Designing a minibinder against a Streptococcus conserved domain protein

A tryptophan stands out from a helix of the target, a conserved domain protein from Streptococcus, in a site it shares with leucines, tyrosines and positively charged side chains. The binder is a helical protein of 94 residues. Every structure and effect on binding described here is computed, not measured.

Target sequence: MRLFLLLLGITAIKWLSNKKIKLWKSLYYTNKIRRFAYTTSEKPLNIGQEKIPYSVADKRLANRSLLSLTVECEEDKIITSIKLPANHKAMKMVKELLPDIKNHLTELDPAYSFNDFTLESYRVYQAIGTRTK

Starting binder: SEKEKKEIEKEAKKLLKILKKLYEGKYVDKLAVEFVLIIAAENPSKKTIKKILKKAENLEKAAKKFKKDDSDENLDKLREAINGFEEELVEAMQ

Computed backbone of the complex, before any changes:
């Protein structure tokens, strides 16, 4: 009886510690990836390549969409999600950032390999990282 | 002291009210909300709660300003305030 209760207590402490670590890691990666995305979004506006000029309103919609960028760390995978704007031009701006965002995720946690962002539900794109070794 | 515990609880309640508004406005996500709840449950120091509350208040001000005038300057200030708030949460968990 006492050994069984001790094992339950150790398991509960271990479960709580693992949950805190996952939540801390998720928030830390979310903050880092949002900062990266904001900085990168400013650079494309300075490039002289143009086919369709982006308005200030389109840029604001794209940047607001970047606020939805989140990283959720689970036991054996990392899920990065973003909801793209409905506006076609703003959506294109965010889509052009997605490859750079994916590559930066690999730099943040080299133990994981991330797939390309794919559409998972209405305007929600996800890149899933799985442990490489 | 019982008096200090009540002050921490009052500040934590104020923080949660601001956090609810920020979450409803999409300026923070559920991970930030969960972090604050965990921090509050672990009997934080008065200094820790005050630091987080200050960042939350700054973020609320930046969000209100951006909502009123969504210029590039105000968007940059909003992004900085979001990052500062989230960084404070990460530091509080160390």
């Amino acid at each position: 009886m006492r050994l069984f209760l001790l094992l339950l207590g150790i398991t509960a402490i271990k479960w709580l510690s693992n949950k805190k670590i996952k939540l801390w890691k998720s928030l830390y990666y979310t903050n880092k990836i949002r900062r990266f995305a904001y900085t990168t979004s400013e650079k494309p506006l300075n490039i002289g390549q143009e086919k369709i000029p982006y308005s200030v309103a389109d840029k604001r919609l794209a940047n607001r969409s970047l606020l939805s960028l989140t990283v959720e760390c689970e036991e054996d995978k990392i899920i990065t999600s973003i909801k793209l704007p409905a506006n076609h031009k703003a959506m294109k701006m965010v889509k052009e950032l997605l490859p750079d965002i994916k590559n930066h995720l690999t730099e943040l946690d080299p133990a994981y390999s991330f797939n390309d962002f794919t559409l998972e539900s209405y305007r929600v794109y996800q890149a899933i990282g799985t442990r490489t070794k | 002291s019982e008096k200090e515990k009540k002050e921490i609880e009052k500040e934590a309640k104020k923080l949660l009210k601001i956090l609810k508004k920020l979450y409803e406005g999409k300026y923070v996500d559920k991970l930030a909300v969960e972090f604050v709840l965990i921090i509050a449950a672990e009997n934080p120091s008065k200094k820790t709660i005050k630091k987080i509350l200050k960042k939350a208040e700054n973020l609320e001000k930046a969000a209100k300003k951006f909502k009123k005038d969504d210029s590039d300057e105000n968007l940059d200030k909003l992004r900085e305030a979001i990052n500062g708030f989230e960084e404070e949460l990460v530091e509080a968990m160390q």

Each mutant is compared with the parent sequence, meaning the best design so far. Swaps are always made in the binder.

1. What does E42→D do to a binder loop whose glutamate lies against target K20 and forms a salt bridge with it? Result: Predicted binding is weaker, and the parent sequence stays. The mutant cannot be placed reliably on the target. Aspartate keeps the charge but is one carbon shorter, so it may fail to reach the lysine.

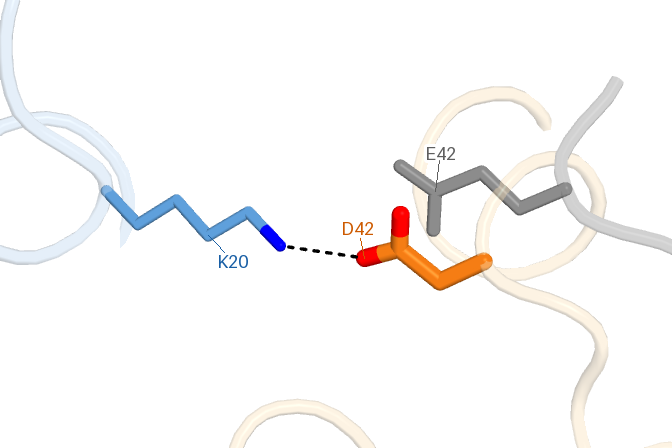
E42→D beside target K20, with the old side chain in gray, the new one in orange and target residues in blue. The close-ups each come from a single predicted structure, whose polar contacts are dashed; the text counts only contacts that most of the models share.

2. How does I38→K fare in binder helix 2, where isoleucine rests against target K20 and L23? Result: The mutant underperforms in silico, with no dependable bound arrangement. Lysine probably spoils a nonpolar contact while bringing like charge near K20.

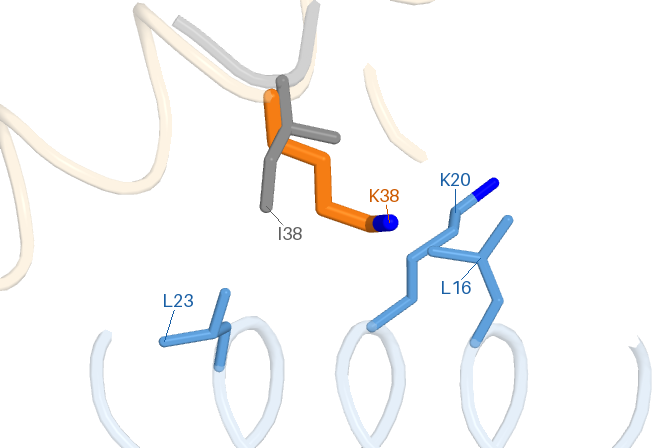
I38→K overlaid on the parent pose, with target L16, K20 and L23.

3. What follows from I82→Q in binder helix 4, where isoleucine contacts target L67? Result: Predicted binding is about the same, so I82 stays. Glutamine only brushes target R34, Y38 and L67, suggesting that the original contact contributes little.

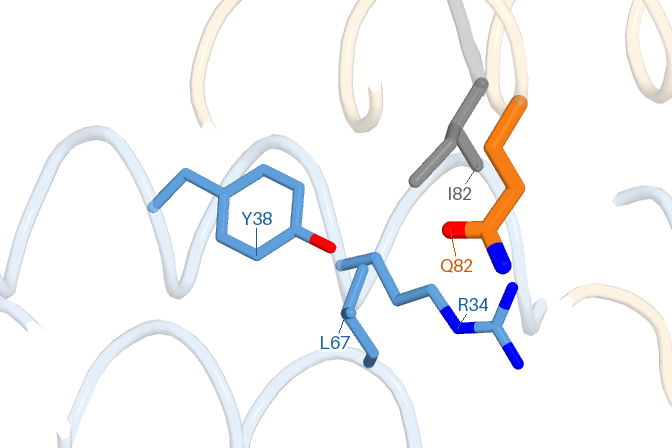
I82→Q among target R34, Y38 and L67.

4. What happens with M93→D, near the end of binder helix 4, where methionine lies against target K20 and W24? Result: The swap is predicted to destabilize the complex, and the binder's placement becomes uncertain. Despite the nearby lysine, a short, charged side chain seems a poor substitute for one that can cover the tryptophan ring.

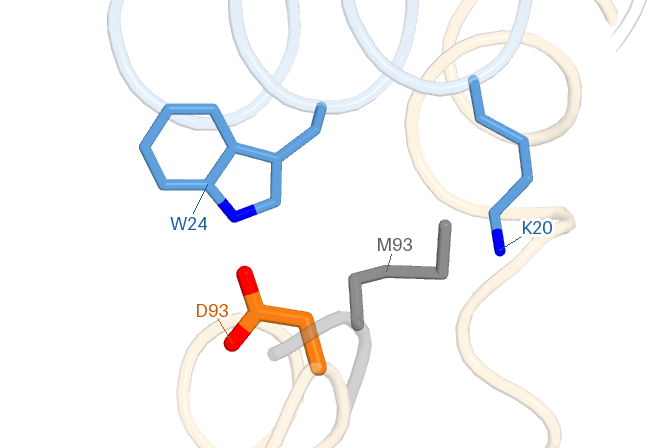
M93→D overlaid on the parent pose, with target K20 and W24.

5. How does R79→Q affect binder helix 4, where arginine leans on target Y38 and pairs with the target's own E42? Result: The modelled interaction gets weaker, and no trustworthy pose emerges. Glutamine is shorter and neutral, so it cannot keep the salt bridge and probably covers less of the tyrosine.

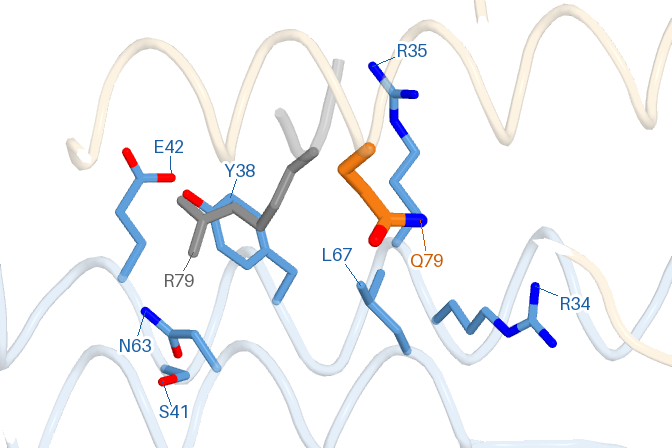
R79→Q with nearby target residues, including Y38 and E42.

6. What comes of F35→D in binder helix 2, where the ring meets target L23, W24 and L27? Result: Predicted binding is weaker, and the bound geometry is unresolved. A likely cause is the cost of stripping water from a carboxylate to set it against a hydrophobic patch.

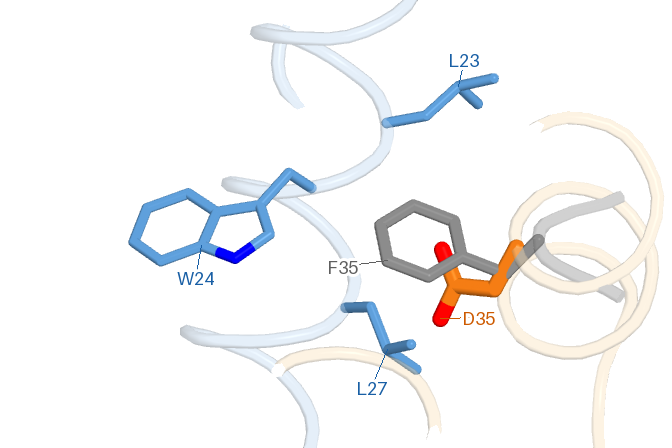
F35→D overlaid on the parent pose, with target L23, W24 and L27.

7. What does L89→F do in binder helix 4, where leucine touches target L27? Result: This mutant underperforms in silico and cannot be positioned with confidence. Both side chains are hydrophobic, so the trouble may be shape, with a rigid ring crowding a space that suits leucine.

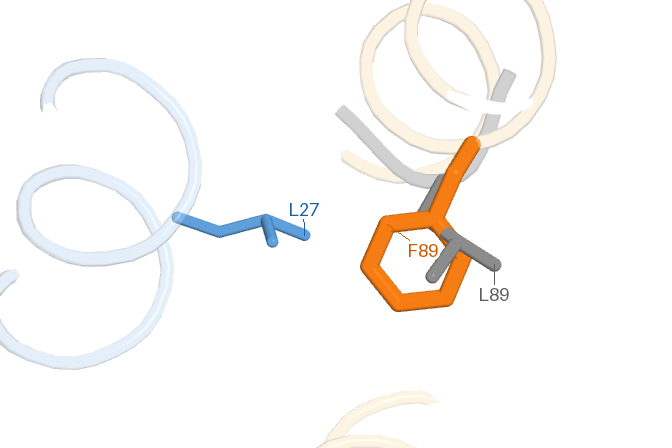
L89→F overlaid on the parent pose, with target L27.

8. How does D29→T fare in a binder loop, where aspartate forms a salt bridge with target R34 and contacts T70? Result: The modelled interaction is essentially unchanged, and D29 stays. Threonine keeps the T70 contact but gives up the salt bridge, while binder N83 gains a contact with target R35 that may compensate.

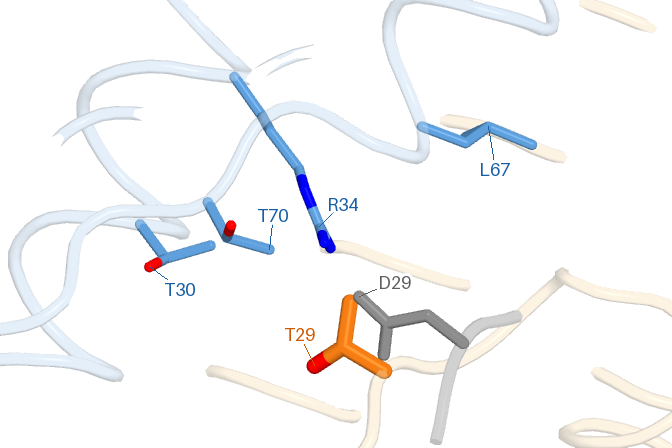
D29→T with target T30, R34, L67 and T70.

9. What follows from F66→A in binder helix 3, where the ring only grazes target R64? Result: The swap is predicted to destabilize the complex, leaving no reliable pose. So light a contact does not explain the loss; the ring may help support the binder's own fold.

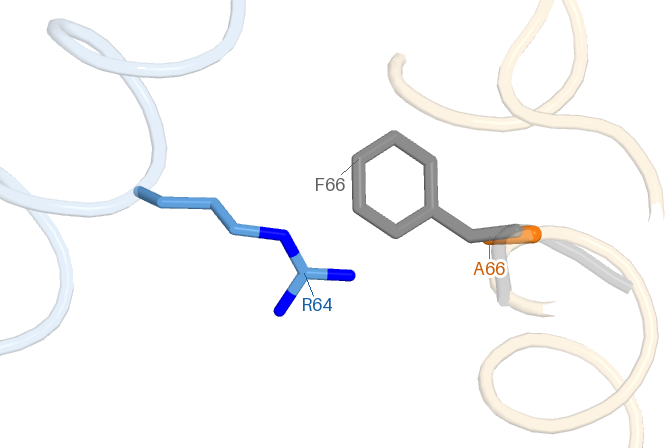
F66→A beside target R64.

10. What happens with D70→M in a binder loop, where aspartate sits against target R60, making a salt bridge and a backbone hydrogen bond? Result: The modelled interaction gets weaker, and where the binder sits is unclear. Methionine offers the arginine no countercharge, which plausibly accounts for the loss.

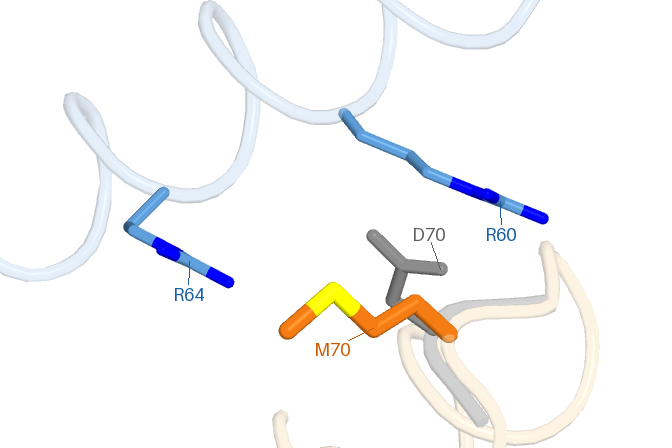
D70→M overlaid on the parent pose, with target R60 and R64.

11. What about D70→I, replacing the same partner of target R60 with a branched side chain? Result: Predicted binding is again weaker, with no convincing placement. Two differently shaped hydrophobic residues fare alike, suggesting that this loop position needs aspartate's charge or polarity.

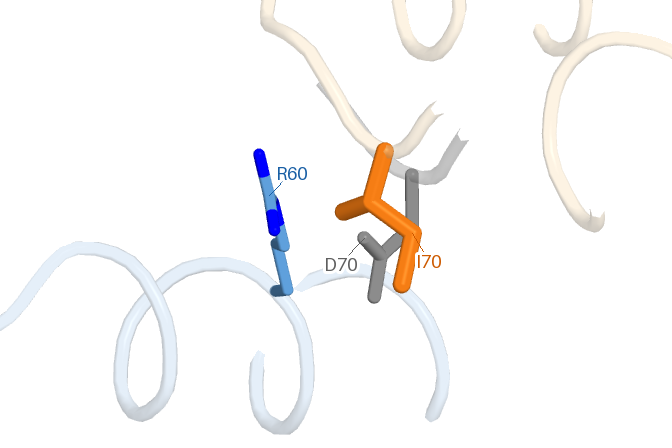
D70→I overlaid on the parent pose, with target R60.

12. What does F35→A do, putting a methyl group where the binder's ring meets target L23, W24 and L27? Result: The mutant outperforms in silico and becomes the parent sequence. Alanine contacts only L23, but binder L31 and M93 now also reach that leucine, and binder D29 gains a hydrogen bond to target T70. Removing bulk may let neighbors settle closer, without the charge that aspartate brings to this position.

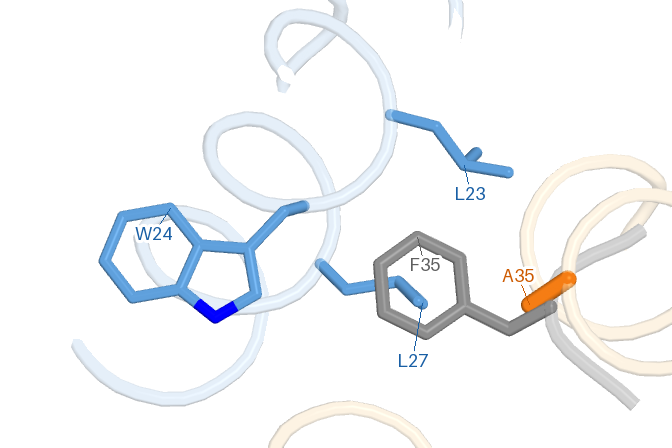
F35→A facing target L23, W24 and L27.

13. How does S71→W fare in a binder loop, where serine makes only glancing contact with target R60? Result: Predicted binding hardly moves, and S71 stays. Tryptophan also just skims R60, so its extra surface apparently goes unused.

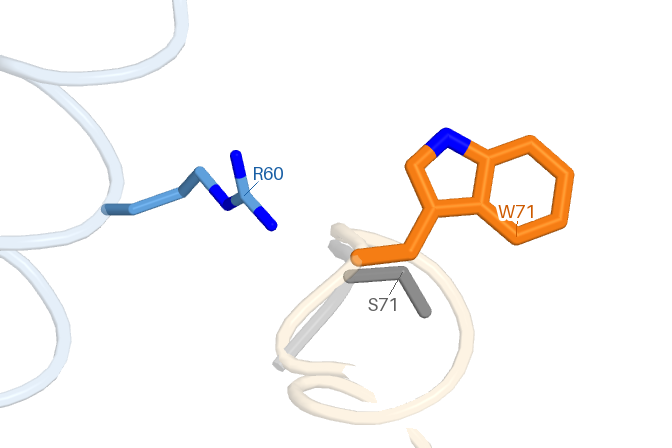
S71→W beside target R60.

14. What comes of L75→F in binder helix 4, where leucine rests on target N63? Result: Predicted binding is much stronger, and the swap joins F35→A in the parent sequence. Phenylalanine keeps the N63 contact and extends to target Y38, R64 and L67. Further along the helix, binder N83 now touches target N31, and binder E87 hydrogen-bonds to it. The broader ring probably fills a hollow between target helices that leucine leaves partly empty.

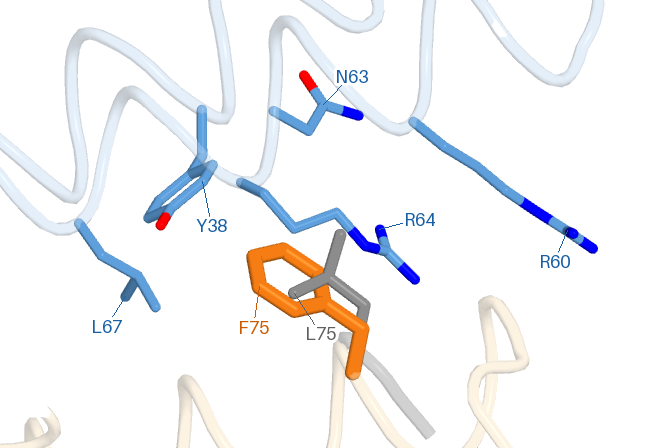
L75→F among target Y38, R60, N63, R64 and L67.

15. What follows from N83→F in binder helix 4, where asparagine now lies against target N31? Result: The swap is predicted to stabilize the complex and is carried forward. F83 makes a backbone hydrogen bond with N31 and nestles against target R34, R35, Y38 and L67. Binder E86 and E87 gain contacts with N31, although binder L31 loses touch with target L27, and binder A35 with target L23. Burying the ring among tyrosine, leucine and the arginines' nonpolar stems likely outweighs those losses.

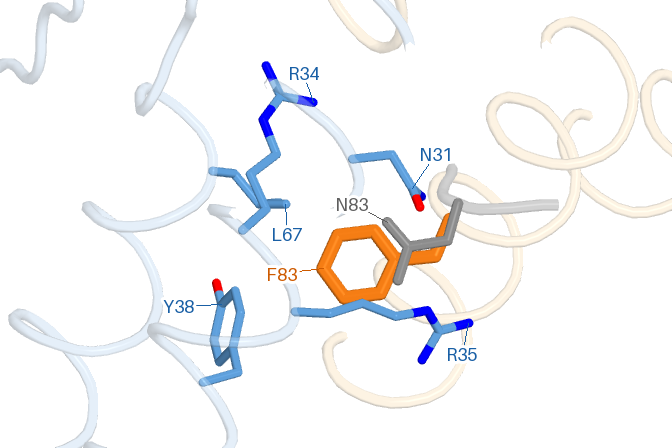
N83→F among target N31, R34, R35, Y38 and L67.

16. What does D29→T do in the current parent sequence, where the loop aspartate still pairs with target R34? Result: The mutant performs about equally in silico and is not kept. Threonine only brushes target R34 and T70, while target L27 regains contact with binder L31 and loses it with binder L89. This salt bridge appears dispensable in both backgrounds.

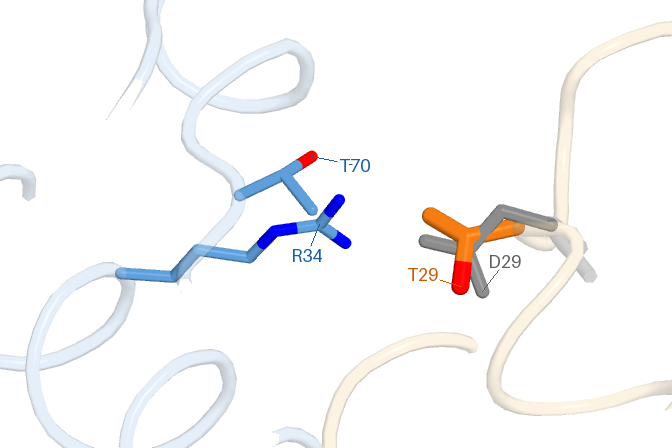
D29→T with target R34 and T70.

17. How does K30→Y fare in binder helix 2, where lysine now scarcely reaches target E72? Result: The modelled interaction holds level, so K30 stays. Tyrosine lies against E72 and hydrogen-bonds to it, but this may merely replace the lysine's attraction to the acid.

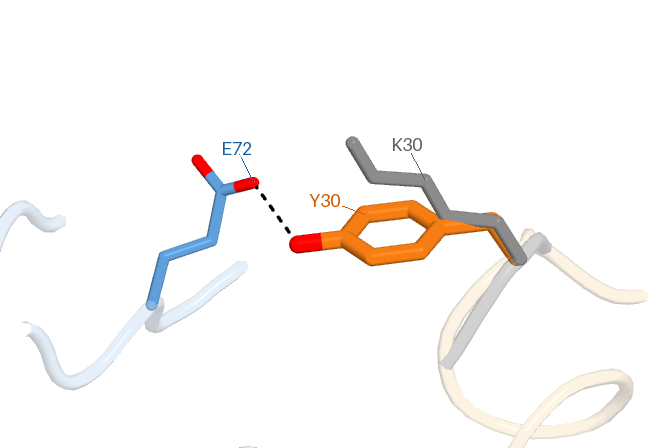
K30→Y beside target E72.

The best design overall is mutant 15, which carries F35→A + L75→F + N83→F. Its predicted binding is much stronger than the starting binder's, and its interface is modelled with confidence.

Final binder: SEKEKKEIEKEAKKLLKILKKLYEGKYVDKLAVEAVLIIAAENPSKKTIKKILKKAENLEKAAKKFKKDDSDENFDKLREAIFGFEEELVEAMQ

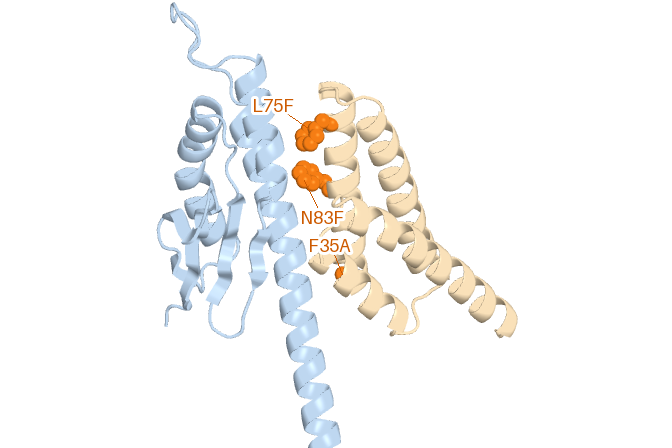
The whole final complex, with the target in pale blue, the binder in pale orange and the side chains from F35→A + L75→F + N83→F as orange spheres.

The predictions favor an interface carried mainly by binder helix 4. Phenylalanine suits positions 75 and 83, where the rings together cover target Y38, L67 and neighboring arginines. Between them, binder position 79 prefers arginine to glutamine. Binder E80, E86 and E87 supply negative charge opposite target R34 and R35, though no swap tests them.

Around target L23, W24 and L27, the predictions favor nonpolar side chains of modest size: alanine at binder position 35, isoleucine at 38, leucine at 89 and methionine at 93. In the binder's loops they favor acids, with glutamate at 42 reaching target K20 and aspartate at 70, which pairs with target R64 in the final model. Binder F66, which ends up against the same arginine, is also worth keeping.

The swaps to avoid, on these predictions, are those that put charge on the hydrophobic patch, enlarge binder L89 to a ring, shorten E42, trim F66 or make D70 hydrophobic. Those tried at binder positions 29, 30, 71 and 82 make little computed difference.